Designing a minibinder against a resolvase helix-turn-helix domain

The binder covers a mostly helical surface of the target, a resolvase HTH domain-containing protein from an uncultured Gammaproteobacteria bacterium. Exposed tyrosines lie there among lysines, an arginine and small polar side chains. All structures here are models, and computation, not experiment, decides whether a change strengthens, weakens or preserves binding.

Target sequence: MDEIKQLKKQTKLMRKKRYYKSKLEPKRSKLLLMHSKGASIAEIQRWLLSERIKVNYSTVYRFIKG

Starting binder, 81 residues: SMALRRIFRRPAADYQRQIARAVDDRDRDELEALKEMMKADVQRADAEGSPEHKEFISMLLNLMDTANQILEELEEEEANQ

Folding the sequences together gives this model.
């Protein structure tokens, strides 16, 4: 039972990774521009939320600075 | 001194232990507070720009991901009650 729960958890994480890539990549130029003009990672995260894209701070950090 | 402040900064291992305690207590408010504290530490370390902070930043980003996953699991448990 614990093995099945872990497999489902892994699948959920993989789906989130693909989702965030598909939602962030089209906005790459804008996100990089916002950061270059002084927007913080947290401010960019909030802007993405206003665009109905809920992503973790770490995801935005790695997308912009990674 | 600035050096002493760095020594008293909460290391990643300390965050890890506090997250584990909050999970055991199912303390959502503490998990959210720890996330905000880690975010502030990442922002501060990133602003300092030292290459030696890269590993610390990476560790905290991973811990924030762990905290987020646990918060989602706790939400799912509440939704199923």
């Amino acid at each position: 039972m614990d093995e099945i729960k872990q497999l489902k958890k892994q699948t959920k994480l993989m789906r989130k990774k693909r989702y965030y890539k598909s939602k962030l990549e089209p906005k790459r130029s804008k996100l990089l521009l916002m950061h270059s003009k002084g927007a913080s990672i947290a401010e960019i995260q909030r802007w993405l939320l206003s665009e109905r894209i809920k992503v973790n701070y770490s995801t935005v950090y790695r997308f912009i600075k990674g | 001194s600035m050096a002493l402040r760095r020594i008293f900064r909460r290391p990643a291992a300390d965050y890890q232990r506090q997250i584990a305690r909050a999970v055991d207590d199912r303390d959502r408010d503490e998990l959210e507070a720890l996330k905000e504290m880690m975010k502030a530490d990442v922002q501060r370390a990133d602003a300092e720009g030292s290459p030696e902070h890269k590993e610390f930043i990476s560790m905290l980003l991973n811990l924030m991901d762990t905290a987020n996953q646990i918060l989602e699991e706790l939400e799912e448990e509440e939704a199923n009650q």

Binder helices 3 and 4 form the starting interface. Their Val42, Ile57, Leu61 and Met64 rest against a patch formed by target Tyr57 and Tyr61, with acidic binder residues reaching the basic groups around it. Every change is made to the binder, and each variant is built on and compared with the running best, initially the starting design.

Problem. What does Lys39→Ala/Asn68→Asp, in helices 3 and 4 respectively, do to the starting design?

Solution. Predicted affinity rises, and this becomes the running best. Ala39 still lies against target Tyr57. Asp68 stays against target Asn56 but loses the hydrogen bond to it, while binder Asp65 gains one. Both changes make the binder more negative, which plausibly suits this basic surface, though their contributions cannot be separated.

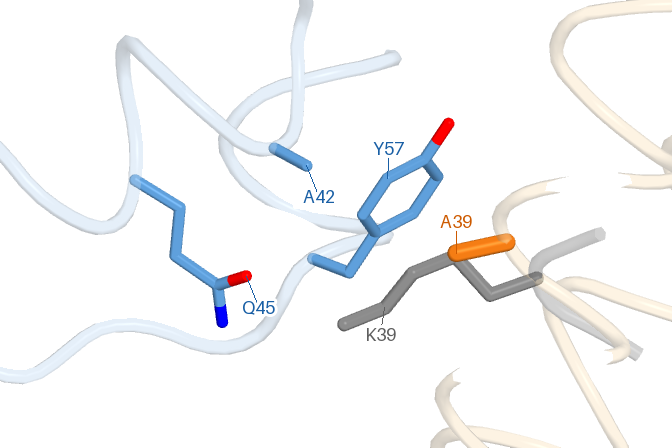
Lys39→Ala near target Ala42, Gln45 and Tyr57, with the old side chain gray, the new one orange and target residues blue. Throughout, dashed lines are the polar contacts of just the one model drawn; the description keeps to bonds found in a majority of the models.

Problem. How does Asp46→Met/Asn62→Phe/Gln69→Tyr fare?

Solution. It is inferior by the score. Met46, in helix 3, touches target Ile41 and Tyr61 but gives up the aspartate's hydrogen bond to that tyrosine and its salt bridge to target Lys65. In helix 4, Phe62 loses the hydrogen bond to target Arg62, while Tyr69 reaches target Lys9 and bonds to its backbone. The new contacts apparently do not repay the lost polar ones.

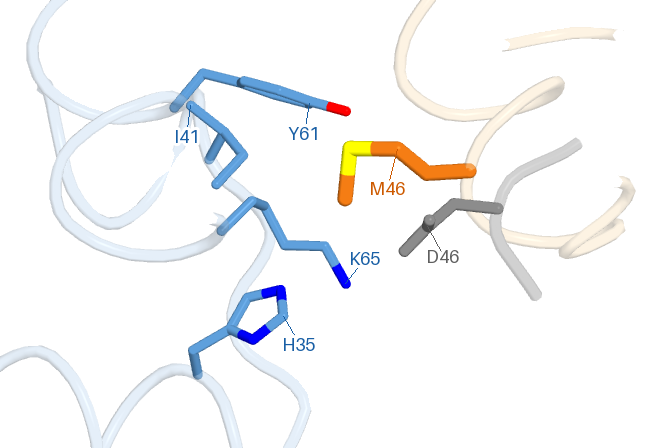
Asp46→Met with target His35, Ile41, Tyr61 and Lys65.

Problem. What follows from Asp65→Glu/Glu72→Leu, both in helix 4?

Solution. Predicted affinity falls sharply. Glu65 keeps the salt bridge to target Arg62 but loses the hydrogen bonds to target Asn56 and Ser58, suggesting that length matters as well as charge. Leu72 cannot form the glutamate's salt bridge to target Lys16. Either loss could be responsible.

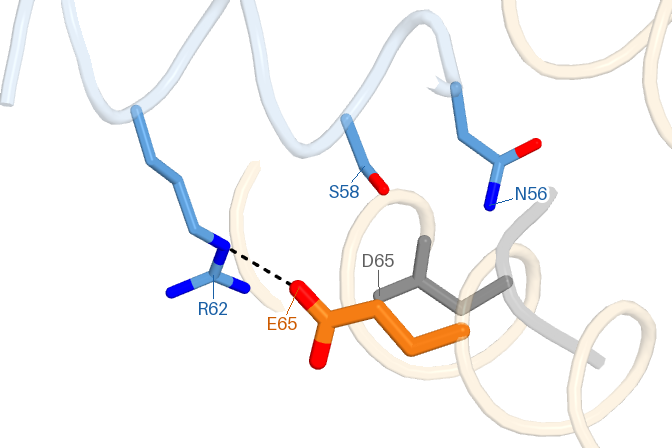
Asp65→Glu with target Asn56, Ser58 and Arg62.

Problem. What is the effect of His53→Asp/Ser58→Glu/Asn62→Asp along helix 4?

Solution. It is predicted to be neutral and is not kept. Binder Glu58 and Asp62 both form salt bridges to target Arg62, the latter replacing a hydrogen bond, and position 53 stays out of contact. That arginine already pairs with binder Asp65, so further partners may add little.

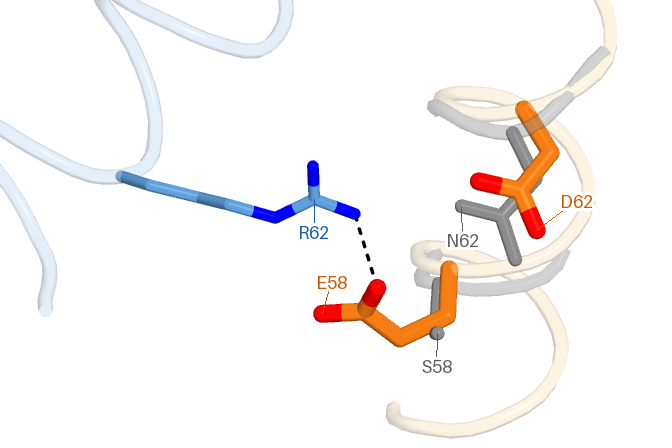
Asn62→Asp and Ser58→Glu with target Arg62.

Problem. How does Asp41→Leu/Gln43→Glu, in helix 3, compare?

Solution. Predicted affinity holds about level, and the running best stands. Position 41 makes no lasting contact in either form, and Glu43, like the glutamine, only grazes target Ser40 and Tyr57. Binder Asp65 loses its hydrogen bond to target Asn56 at no evident cost.

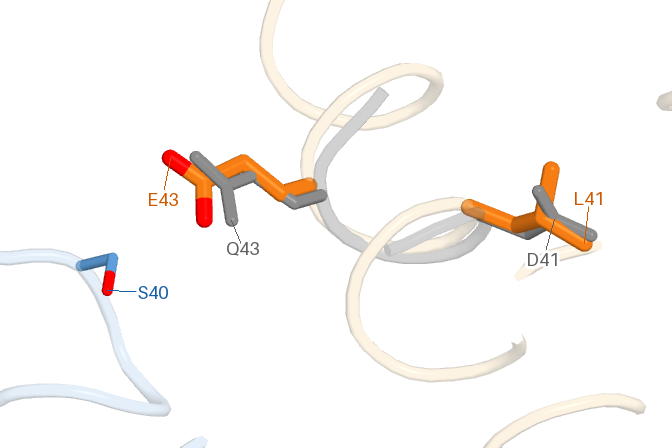
Gln43→Glu and Asp41→Leu with target Ser40.

Problem. What happens when the changes are paired as Gln43→Glu/Asn62→Asp?

Solution. The variant is about equal by the score and is set aside. Glu43 brushes target Ser40, Ile41 and Tyr57, and Asp62 again trades a hydrogen bond for a salt bridge to target Arg62. Both acids seem tolerated, without a clear benefit here.

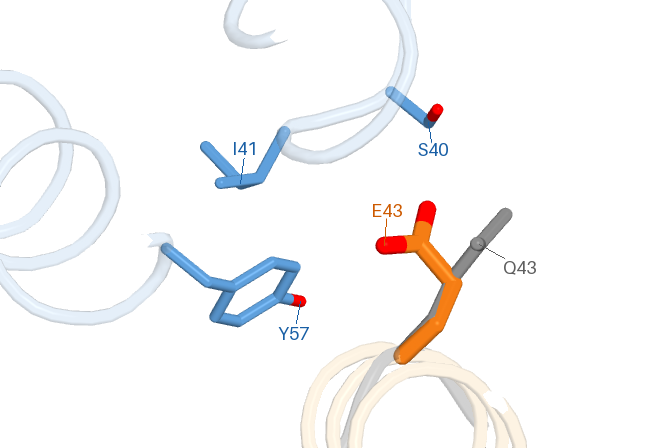
Gln43→Glu with target Ser40, Ile41 and Tyr57.

Problem. What does Leu61→Lys/Asp68→Ser do in helix 4?

Solution. It is predicted to weaken binding greatly. The complex can no longer be modelled reliably, so the new contacts are unknown. Leu61 had nestled among target Tyr57, Ser58 and Tyr61, where a charged lysine would probably be costly to bury. Removing the acid beside target Asn56 may also contribute.

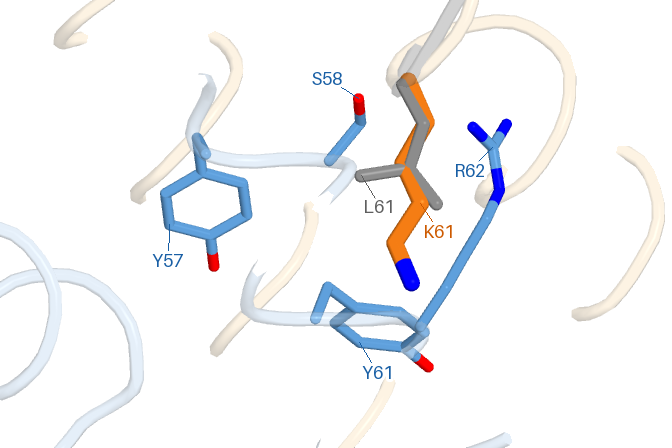
Leu61→Lys, laid onto the earlier design's pose, with target Tyr57, Ser58, Tyr61 and Arg62.

Problem. How do the aromatic rings of Asp65→Phe/Glu72→Trp perform?

Solution. The pair is predicted to be strongly deleterious. Phe65 touches target Leu13 but abandons the polar bonds to target Asn56, Ser58 and Arg62. Trp72 leans on target Lys16 without pairing with its charge. Nonpolar bulk seems a poor substitute for these acids.

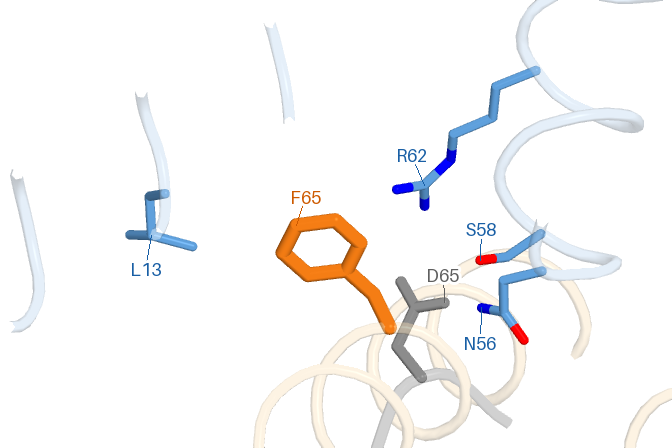
Asp65→Phe with target Leu13, Asn56, Ser58 and Arg62.

Problem. What comes of Val42→Ile/Asp68→Leu?

Solution. Predicted affinity falls steeply. Ile42 still meets target Tyr57 and Tyr61, and Leu68 still meets target Asn56, although binder Asp65 loses its hydrogen bond to that asparagine. The contacts do not explain so large a drop. Crowding at the tyrosines and the loss of a negative charge are both possible causes.

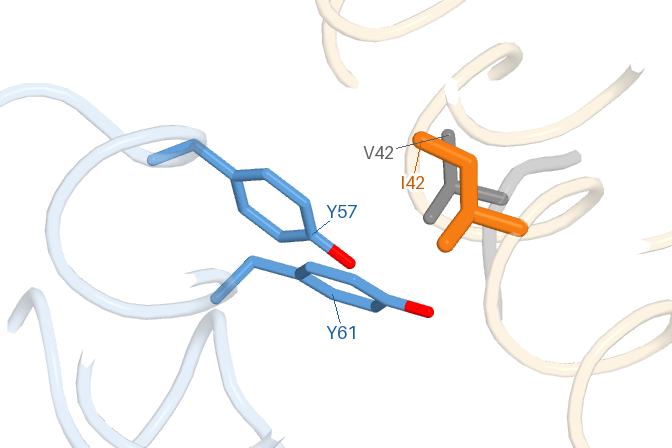
Val42→Ile with target Tyr57 and Tyr61.

Problem. Where does Ala39→Phe/Glu72→Gln stand?

Solution. It is far inferior by the score. Phe39 lies against target Tyr57 as the alanine did, but binder Val42 loses touch with target Tyr61, perhaps because the ring shifts helix 3. Gln72 has glutamate's shape without its charge, and the salt bridge to target Lys16 disappears.

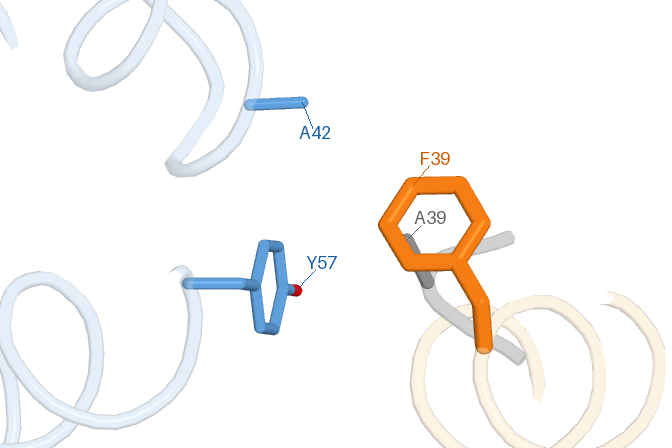
Ala39→Phe with target Ala42 and Tyr57.

Problem. What is the result of Asn62→Asp/Met64→Asp in helix 4?

Solution. It is predicted to strengthen binding and becomes the running best. Met64 had simply rested on target Tyr57, whereas Asp64 hydrogen bonds to target Asn56 and Ser58, including the serine's backbone. A short carboxylate suits such a place, where a loop enters a helix and backbone NH groups are typically exposed. Asp62 pairs with target Arg62, and binder Lys35 gains a hydrogen bond to target Asn56. Since earlier variants carrying Asp62 were neutral, Asp64 is the likelier source of the gain, though it is not tested alone.

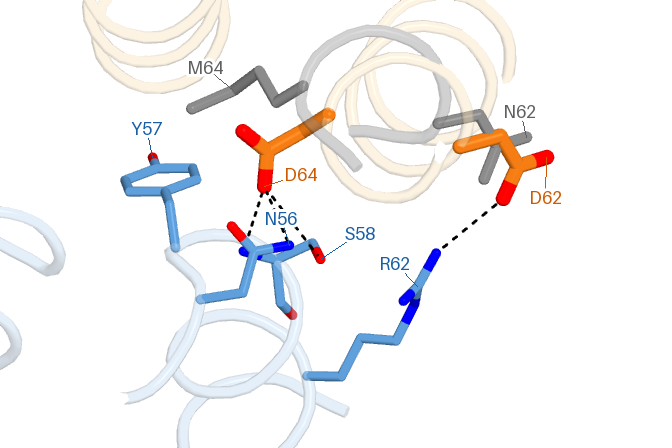
Met64→Asp and Asn62→Asp with target Asn56, Tyr57, Ser58 and Arg62.

Problem. What does Val23→Arg/Lys35→Gln/Gln43→Glu, in helices 2 and 3, bring?

Solution. It is superior by the score, and all three changes carry forward. Position 23 makes no lasting target contact, and Gln35 gives up the lysine's hydrogen bond to target Asn56. Glu43 now sits against target Tyr57 and hydrogen bonds to it, while binder Asp64 gains a bond to that tyrosine's backbone. Earlier variants with Glu43 were neutral, so any benefit from it may depend on the surrounding changes.

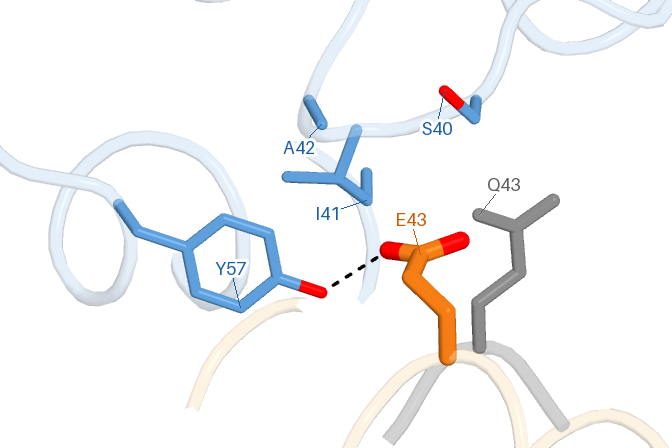
Gln43→Glu with target Ser40, Ile41, Ala42 and Tyr57.

Problem. How does helix 4 respond to Leu61→Tyr/Asp64→Glu/Glu72→Pro?

Solution. Predicted affinity falls a long way, and no dependable bound arrangement emerges. A tyrosine may be too large for the leucine's place, Glu64 may overshoot the target backbone that aspartate bonded, and proline both removes the acid facing target Lys16 and tends to disrupt helices.

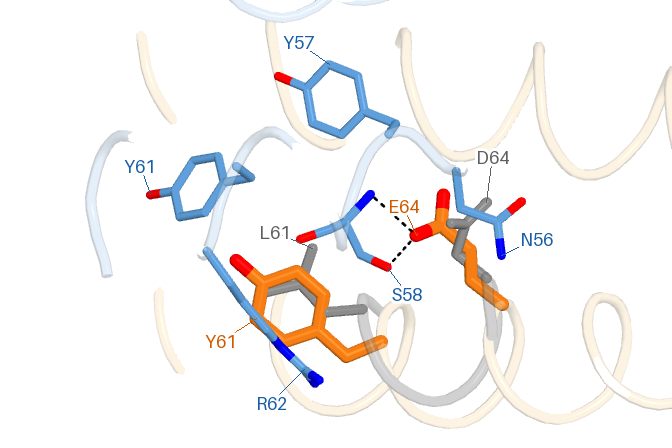
Asp64→Glu and Leu61→Tyr with target Asn56, Tyr57, Ser58, Tyr61 and Arg62.

Problem. What happens when Ala39→Lys/Asp64→Met restores two starting residues?

Solution. The reversal is predicted to weaken binding. Lys39 gains a hydrogen bond to target Gln45, but Met64 keeps only the contact with target Tyr57, forfeiting the hydrogen bonds to target Asn56, Tyr57 and Ser58. Binder Glu43 also leaves that tyrosine, and binder Asp68 loses a salt bridge it had acquired with target Lys16. This supports the value of Asp64 without isolating it.

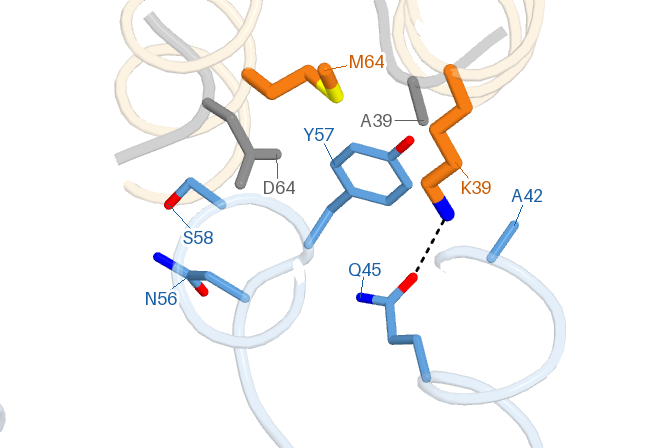
Asp64→Met and Ala39→Lys with target Ala42, Gln45, Asn56, Tyr57 and Ser58.

Problem. What is the effect of Asp68→Lys/Glu75→Ala in helix 4?

Solution. It is predicted to be deleterious. Lys68 still touches target Asn56 but puts a positive charge where the aspartate paired with target Lys16. Position 75 has no stable contact before or after, so the charge reversal is the more probable cause.

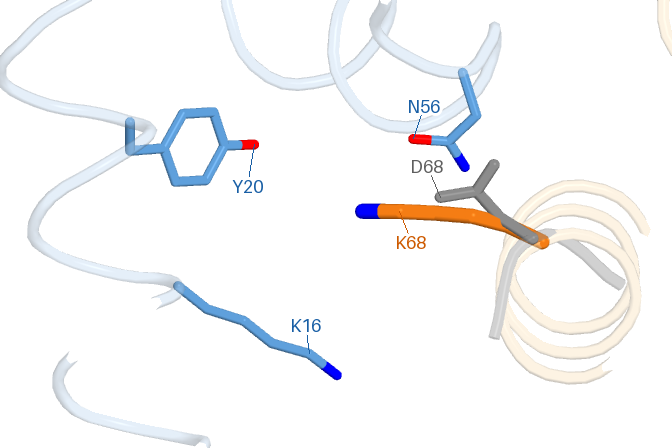
Asp68→Lys with target Lys16, Tyr20 and Asn56.

Problem. How does Leu61→Tyr/Asp62→Glu/Glu72→Asp compare?

Solution. It is much inferior by the score, and its placement on the target is too uncertain to assign contacts. The acid swaps preserve charge but alter the reach toward target Arg62 and Lys16. Every variant replacing binder Leu61 has lost a reliable pose, which casts suspicion on the tyrosine, although other changes always came along.

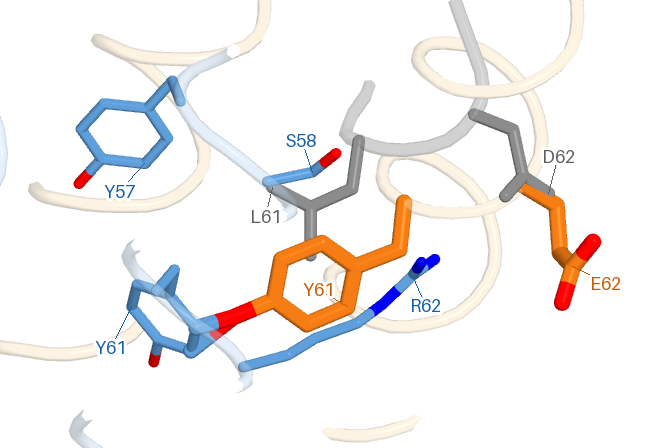
Leu61→Tyr and Asp62→Glu with target Tyr57, Ser58, Tyr61 and Arg62.

The best design overall carries Val23→Arg/Lys35→Gln/Lys39→Ala/Gln43→Glu/Asn62→Asp/Met64→Asp/Asn68→Asp. It is far superior to the start by the score, and its interface is modelled with confidence.

Final binder: SMALRRIFRRPAADYQRQIARARDDRDRDELEALQEMMAADVERADAEGSPEHKEFISMLLDLDDTADQILEELEEEEANQ

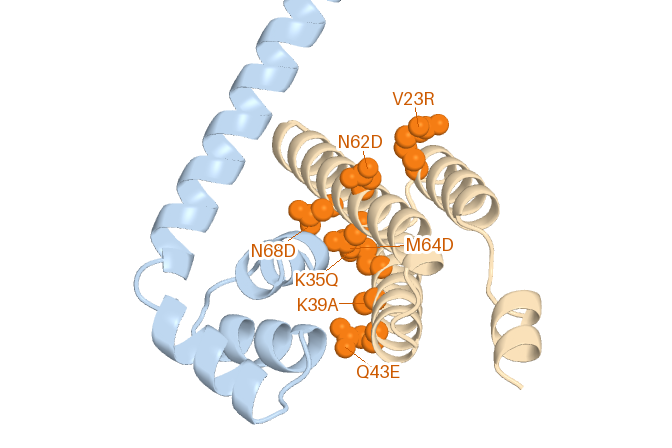
The whole final complex, with the target pale blue, the binder pale orange and side chains that differ from the start shown as orange spheres.

For this target, the predictions favor a compact nonpolar core with acids around it. Binder Ala39, Val42, Ile57 and Leu61 cover the patch formed by target Tyr57 and Tyr61. Short aspartates at binder positions 64 and 65 hydrogen bond around target Asn56 and Ser58, and Asp65 also pairs with target Arg62, as does the seemingly optional Asp62. Binder Glu43 bonds to target Tyr57, Asp46 serves target Tyr61 and Lys65, Asp68 and Glu72 meet target Lys16, and Glu76 meets target Lys12.

With the caution that changes always came in groups, the predictions argue against enlarging binder positions 39, 42 or 61, placing lysine at 61 or 68, lengthening the aspartates at 64 and 65, or exchanging the interface acids for uncharged side chains.